Biochemist: The target is a bacterial Roadblock/LC7 domain-containing protein, with this sequence: MDTRKASASERFARRISQIDGVASFVLVRRDGRVITHNLDDPDDLAALTTLCGLQADSIARALGFSQIDTLMLRRKEKEHLALFKLDRYFLGIIQRPDSDSEKLAQDVRSFLATLKPRTPRN

The starting minibinder is: MKKLNIKLDIDDPKEALEKLAKNKKVSKEIKEIIKEILEEVPDDDEDKLMTGLVKIFYLIAKSGKLNKEIVPDLDISQ

A model of the two together, with the target as the first chain:
């Protein structure tokens, strides 16, 4: 029995994985470093999430916004990519094709909204 | 802060790039970049084609022309 307390990254991964429709996810920094994931090999999804996230932020700024909140890339009869901005990170989610993408986005946004800002170090 | 939500229905990223390369409202400079992506990225590398497509959307947005007339499946909201 594993009685160690879960790290923040482990708790995050558990919560995201419990959202209905999430097949795979990565949480990455803007430089592409993987913070947490539920994959055997996160490298491809991490690269896709980082590159699309940086470009989505650039699109938002070009359109007069401060940053991206969500980028939904829906594909015909294939897994969808849902990308969410979280503070300095990007969350990339591969959605199962038989799931409700609007509900998944609502559930992810609701979870992310429960996360508290990082406490500054003094 | 003003945050942006973007929703794109992309059945096939290669097909989307090809349509943009033929779109009369897309600048010649951007069309050349699309052609370079289509020549260099293998047809079966959907991740790289998707990344390329999102880069093209950024370039169109930078030129002030990203809208539903150019990308009909684009949905933008706060």
């Amino acid at each position: 029995m594993d009685t160690r307390k879960a790290s923040a990254s482990e708790r995050f991964a558990r919560r995201i994985s419990q959202i209905d429709g999430v097949a795979s996810f990565v949480l990455v920094r803007r430089d592409g470093r993987v913070i947490t994931h539920n994959l055997d090999d996160p490298d491809d999804l991490a690269a896709l999430t980082t590159l699309c996230g940086l470009q989505a932020d650039s699109i938002a700024r070009a359109l007069g916004f401060s940053q991206i909140d969500t980028l939904m890339l829906r594909r015909k009869e294939k897994e969808h990519l849902a990308l969410f901005k979280l503070d300095r990170y990007f969350l990339g989610i591969i959605q199962r094709p038989d799931s409700d993408s609007e509900k998944l986005a609502q559930d992810v946004r609701s979870f992310l909204a429960t996360l508290k800002p990082r406490t500054p170090r003094n | 802060m003003k945050k942006l939500n973007i929703k794109l229905d992309i059945d096939d990223p290669k097909e989307a790039l090809e349509k943009l390369a033929k779109n009369k409202k897309v600048s010649k400079e951007i069309k050349e970049i699309i052609k370079e992506i289509l020549e260099e990225v293998p047809d079966d590398d959907e991740d790289k084609l998707m990344t390329g497509l999102v880069k093209i959307f950024y370039l169109i947005a930078k030129s002030g022309k990203l809208n539903k007339e150019i990308v009909p499946d684009l949905d933008i909201s706060q």

Structural biologist: All structures and binding changes here are computed predictions, not lab measurements.

Biochemist: Is Y58D in the binder an upgrade?

Structural biologist: No, the prediction is more of a sidegrade, so the parent sequence stays. On binder helix 3, tyrosine rests against target S58 and I59. Aspartate keeps those contacts and hydrogen-bonds to S58, as binder K62 now does. The polar gains may offset losing the ring.

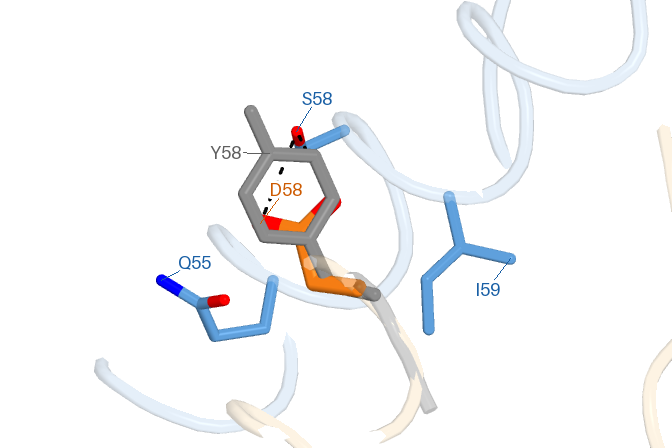
Y58D beside target Q55, S58 and I59, with the old side chain gray, the new one orange and target residues blue. In every panel, a dashed line is a polar contact in that particular model; a bond that most other predictions lack is treated as absent in the text.

Biochemist: How does K3T+F57Y change binding?

Structural biologist: It boosts predicted binding and becomes the parent sequence. In the binder's strand, threonine keeps lysine's contact with target D69 but leaves Q67, which binder M1 picks up. Either ring at binder position 57 only grazes target I59. Binder L4 and I6 lose contact with target I68, so the gain has no obvious explanation or single source.

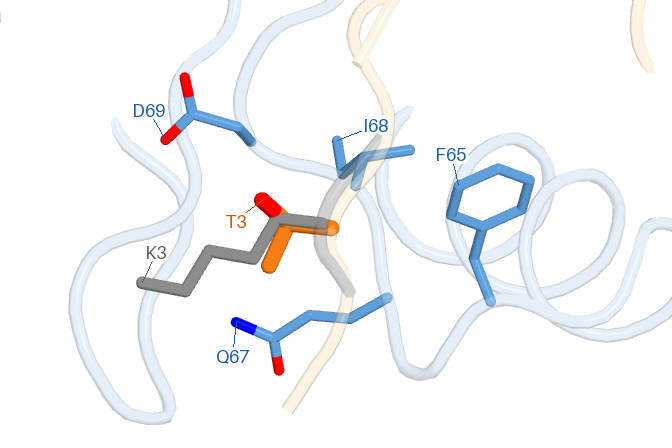
K3T with target F65, Q67, I68 and D69.

Biochemist: Give me a call on L4F+I10F: keep, cut, or indifferent?

Structural biologist: Cut; modelled binding worsens. Binder F4 adds target I59, L63 and I68 to leucine's contacts with A60 and F65, but loses a backbone hydrogen bond to Q67. At the strand's other end, binder F10 reaches target L73 and R75. The bulkier rings may strain the pairing between binder and target strands.

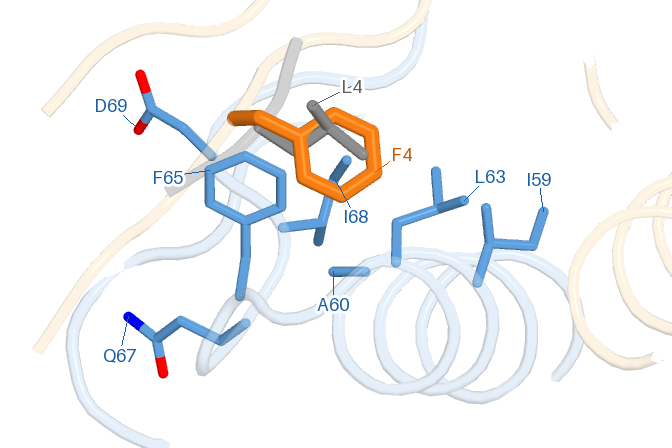
L4F with target I59, A60, L63, F65 and Q67 through D69.

Biochemist: Is A61L an upgrade?

Structural biologist: No, a large predicted downgrade. Alanine on binder helix 3 just brushes target I59, A62 and L63, while leucine presses against them all. That sounds favorable for a hydrophobic patch, but I infer there is little room between the helices for a bigger side chain.

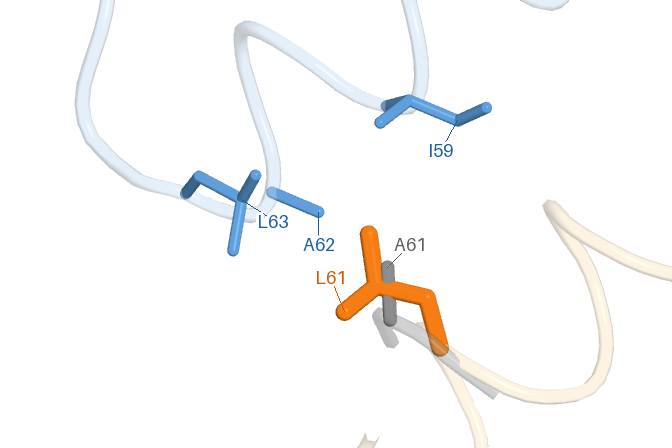
A61L with target I59, A62 and L63.

Biochemist: What does L4Q+D9P do to binding?

Structural biologist: It sharply erodes predicted binding, leaving no reliable model of the complex. Binder L4 normally nestles against target A60 and F65, a poor setting for polar glutamine. Proline removes binder D9's salt bridge to target R74 and could distort the strand. Either edit might be responsible.

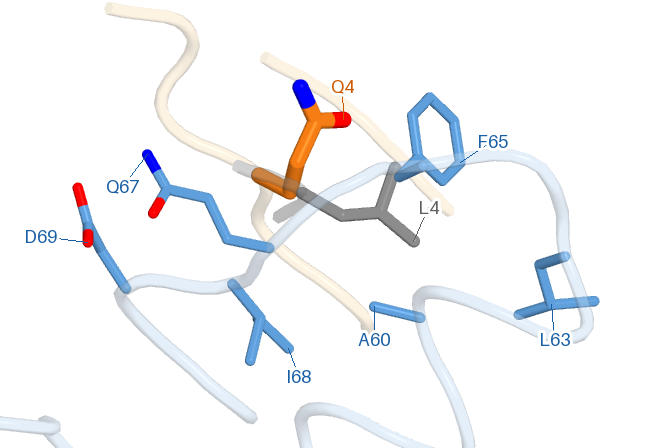
L4Q with target A60, L63, F65 and Q67 through D69.

Biochemist: Your call on D47N?

Structural biologist: Keep; predicted binding improves, making this the parent sequence. Asparagine on binder helix 3 still touches target L48 but gives up aspartate's salt bridge to R75. The contacts don't explain the gain, though a neutral group may be easier to accommodate beside leucine.

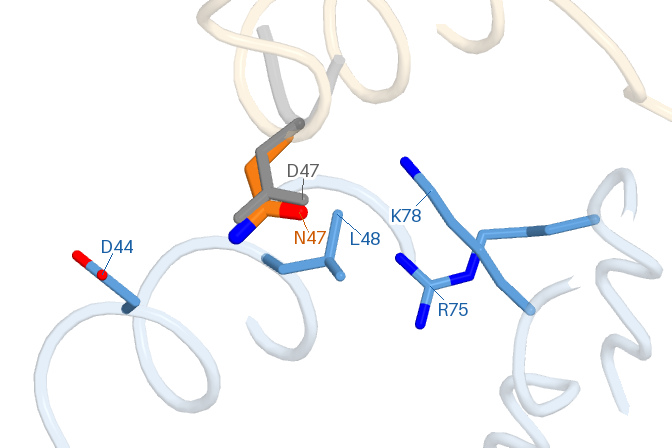
D47N with target D44, L48, R75 and K78.

Biochemist: Is I6H+V54P an upgrade?

Structural biologist: No, a severe predicted downgrade, with no trustworthy placement of the binder. Binder I6 lies against target I59 and L71, where histidine's polar ring probably fits poorly. Binder V54 only skims the target helix around C52 and Q55, but proline could kink helix 3. The two effects can't be separated.

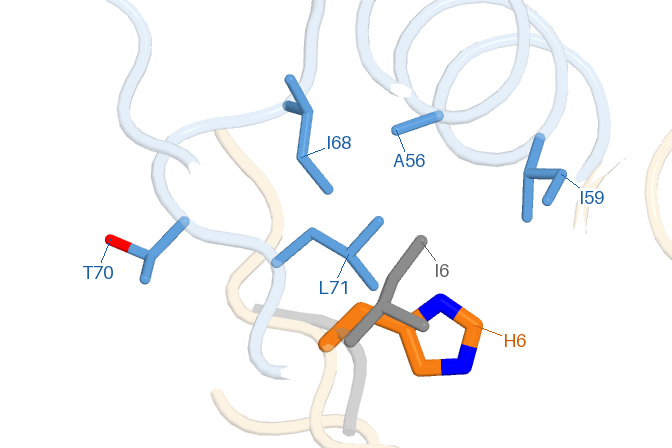
I6H with target A56, I59, I68, T70 and L71.

Biochemist: How does A61R affect binding?

Structural biologist: It erodes predicted binding badly, and the binder's position becomes uncertain. A long, charged side chain replaces the methyl facing target I59, A62 and L63. Since leucine also fares badly here, size is the likeliest shared problem.

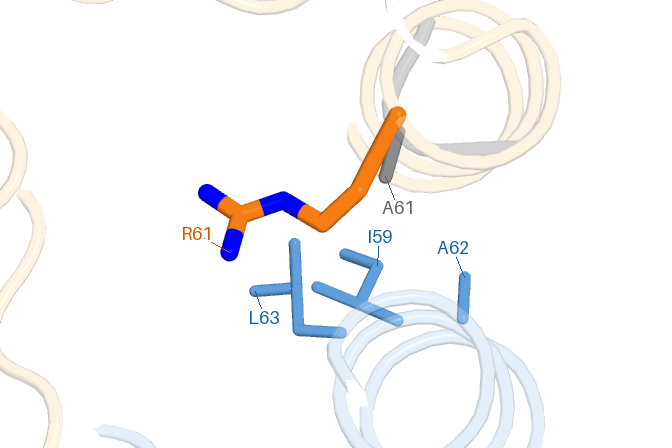
A61R laid onto the parent sequence's pose, with target I59, A62 and L63.

Biochemist: Keep, cut, or indifferent on E46N+Y57F?

Structural biologist: Cut; computed binding falls steeply. Binder E46 forms a salt bridge with target K78, whereas asparagine merely grazes R75. Binder position 57 stays at the fringe of target I59, and binder N5 trades a hydrogen bond to target T70's backbone for one to R109. The lost charge pair is a plausible cause, but Y57F may contribute.

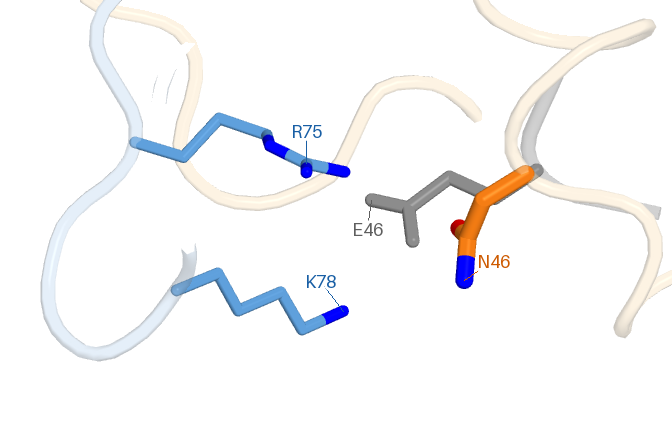
E46N with target R75 and K78.

Biochemist: Is D11N an upgrade?

Structural biologist: No, a predicted sidegrade, and it isn't carried forward. In the loop after the binder's strand, both side chains lie against target K76 and hydrogen-bond to its backbone. That bond needs no negative charge, which may explain the tie.

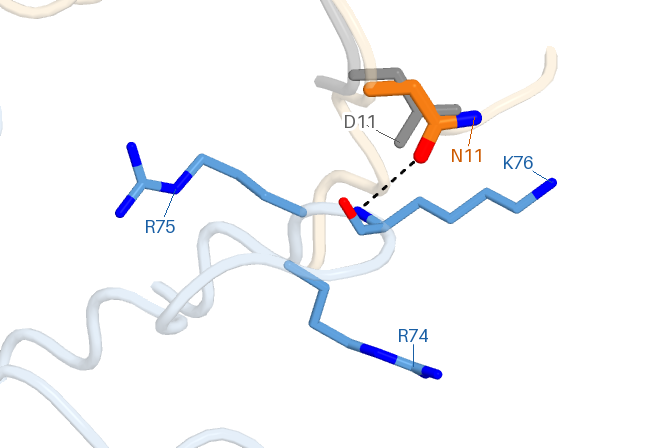
D11N with target R74, R75 and K76.

Biochemist: Briefly, how does T3I+K62P change binding?

Structural biologist: It greatly weakens predicted binding. Binder I3 touches target D69 just as threonine does. Binder P62 sits closer against target A62 than lysine, while binder N47 and K55 lose target L48 and Q55. Proline lacks the backbone NH a helix needs, so I suspect it disturbs helix 3, though T3I isn't tested alone.

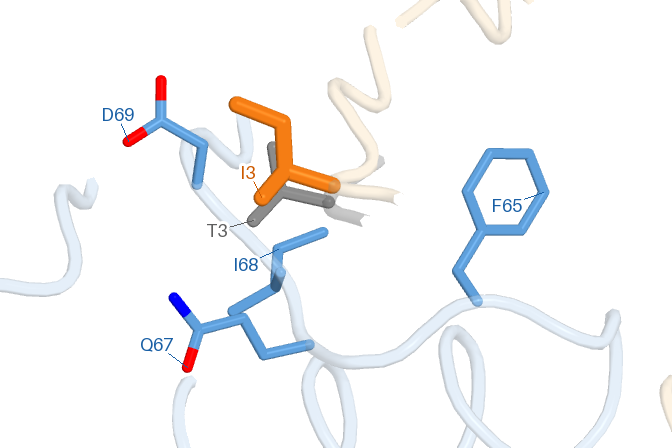
T3I with target F65, Q67, I68 and D69.

Biochemist: What's the call on L8T+Y58D?

Structural biologist: Keep; modelled binding improves, and this becomes the parent sequence. Binder T8 retains the backbone hydrogen bonds to target M72 and R74 but loses leucine's contact with L73, which binder I10 now touches. Binder D58 hydrogen-bonds to target S58 and the backbone of I59, and binder K62 also bonds to S58. Threonine suits strands, but with Y58D neutral on an earlier parent sequence, the gain could reflect L8T or the combination.

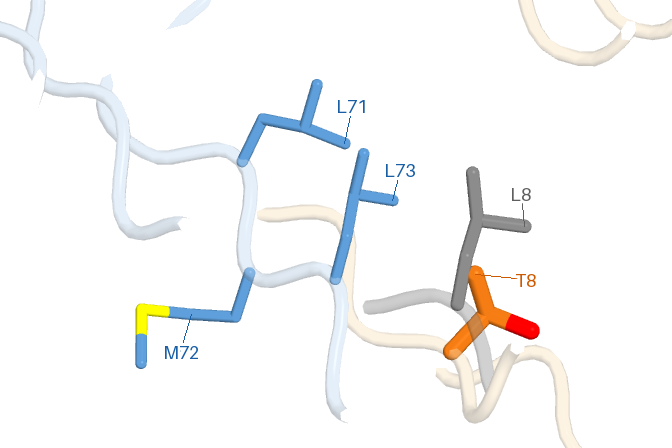
L8T with target L71, M72 and L73.

Biochemist: Is K7V+I10V an upgrade?

Structural biologist: No, it's computed to be a sidegrade, so the parent sequence stands. Binder V7 still lies against target M72 and R74, shedding both lysine's salt bridge to E102 and its unfavorable closeness to positive R74. Those changes may cancel. Binder V10 loses target L73 but keeps the backbone bond to R74.

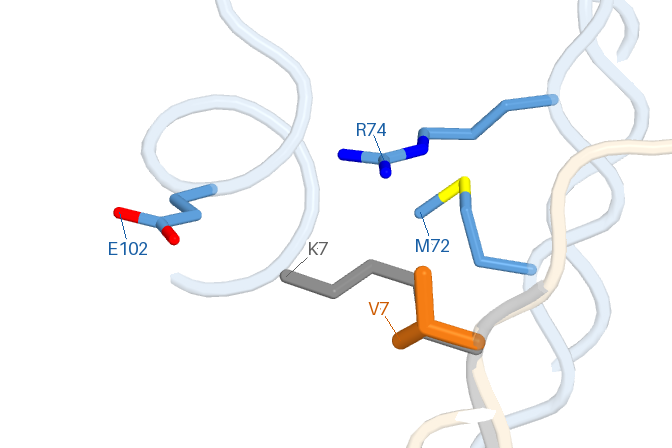
K7V with target M72, R74 and E102.

Biochemist: What happens to binding with D9Y+V54T?

Structural biologist: Predicted binding erodes. Binder Y9 still touches target R74, but a hydrogen bond replaces aspartate's salt bridge. Binder T54 keeps valine's contact with target C52 and adds Q55. Either the lost charge pair or a hydroxyl in a fairly nonpolar spot could be the cost.

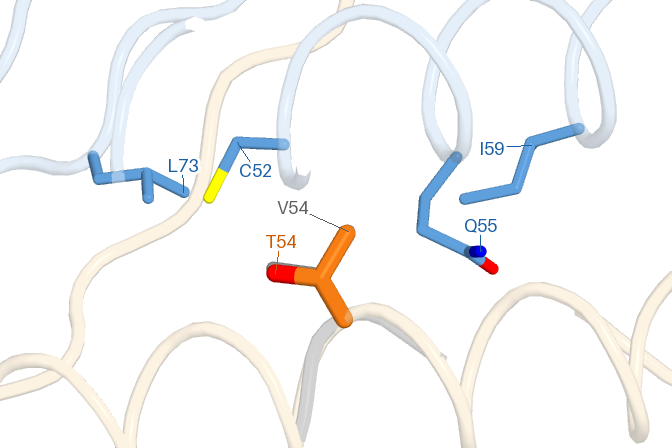
V54T with target C52, Q55, I59 and L73.

Biochemist: Give me a call on K7E+M50G.

Structural biologist: Cut; predicted binding is far worse. Binder E7 forms a salt bridge to target R74 in place of lysine's to E102. On helix 3, binder M50 spans target L48, L73 and R75, while glycine scarcely reaches L73. Emptying that space and loosening the helix may outweigh any benefit of the charge reversal.

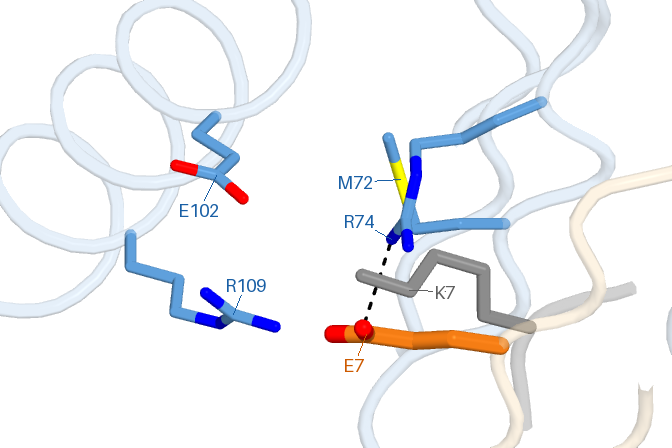
K7E with target M72, R74, E102 and R109.

Biochemist: Is M50L+D58I an upgrade?

Structural biologist: No, a large downgrade in the prediction. Binder L50 keeps target L48 and L73 but falls short of R75. Binder I58 touches target Q55, S58 and I59 without aspartate's hydrogen bonds, and binder K62's bond to S58 goes too. Tyrosine is tolerated at 58 earlier, so those bonds may not be the whole story; branching at either position could fit poorly.

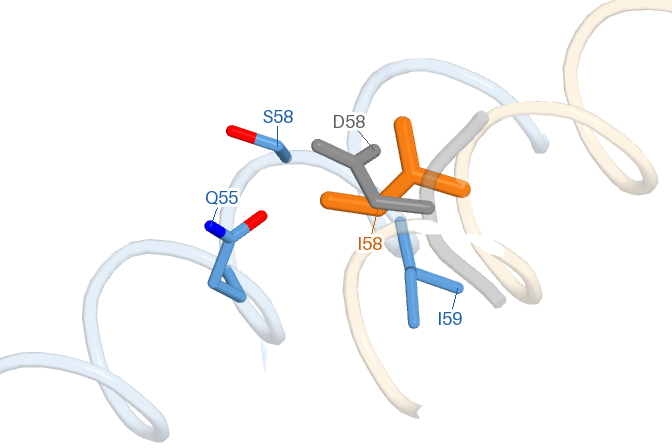
D58I with target Q55, S58 and I59.

Biochemist: And how does N5D+A61L change binding?

Structural biologist: It strongly erodes predicted binding. Binder D5 turns a hydrogen bond with target R109 into a salt bridge, but loses the bond to T70's side chain and sits near negative D69. Binder L61 again presses on target I59, A62 and L63. A61L alone causes a large drop on an earlier parent sequence, so N5D's own effect is unclear.

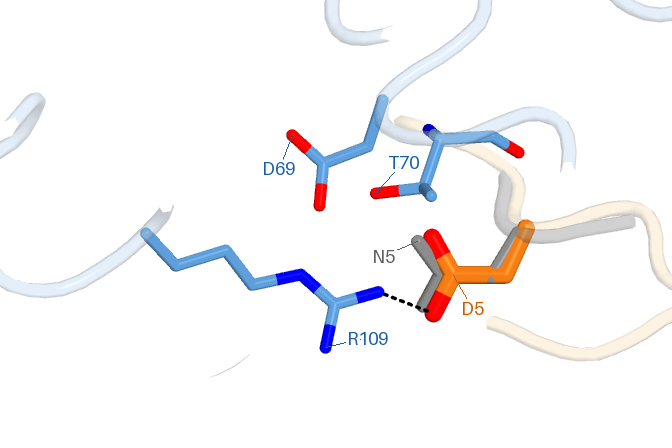
N5D with target D69, T70 and R109.

Biochemist: Which design comes out best?

Structural biologist: The one carrying K3T+L8T+D47N+F57Y+Y58D. It is predicted to bind far better than the start, with a confidently modelled interface. Its sequence is: MKTLNIKTDIDDPKEALEKLAKNKKVSKEIKEIIKEILEEVPDDDENKLMTGLVKIYDLIAKSGKLNKEIVPDLDISQ

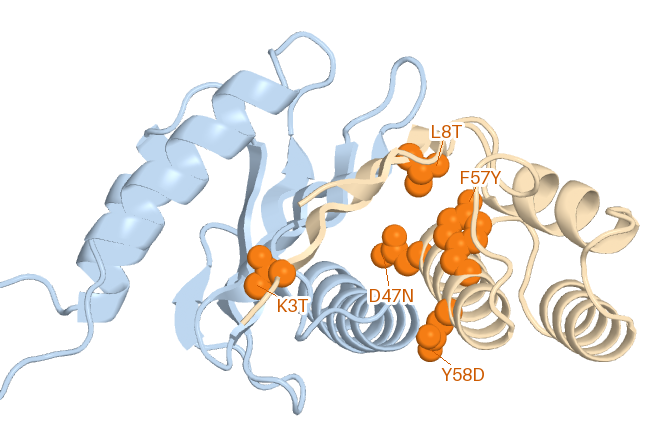
The whole final complex, with the target pale blue, the binder pale orange and side chains that differ from the start as orange spheres.

Biochemist: What does this target want from a binder?

Structural biologist: The predictions favor a strand whose backbone pairs with target residues S66 through R74, backed by a snug helix. Along that strand, they favor aliphatic binder L4 and I6 against the hydrophobic patch of target I59, A60, F65 and L71, and acidic binder D9 beside target R74. Threonine fits binder positions 3 and 8, while 7 and 11 tolerate losing their charge.

On the helix, they favor acidic binder E46 near target R75 and K78, neutral N47 beside target L48, and long, flexible M50 reaching target L48, L73 and R75. Binder D58 and K62 supply hydrogen bonds to target S58, and binder position 61 does best as small alanine.

The clearest thing to avoid is bulk at binder position 61. Prolines in the strand or helix, polar replacements at 4 and 6, added rings at 4 and 10, and glycine at 50 also accompany predicted losses, though only in paired edits. Extra contacts or salt bridges alone are no assurance of better predicted binding.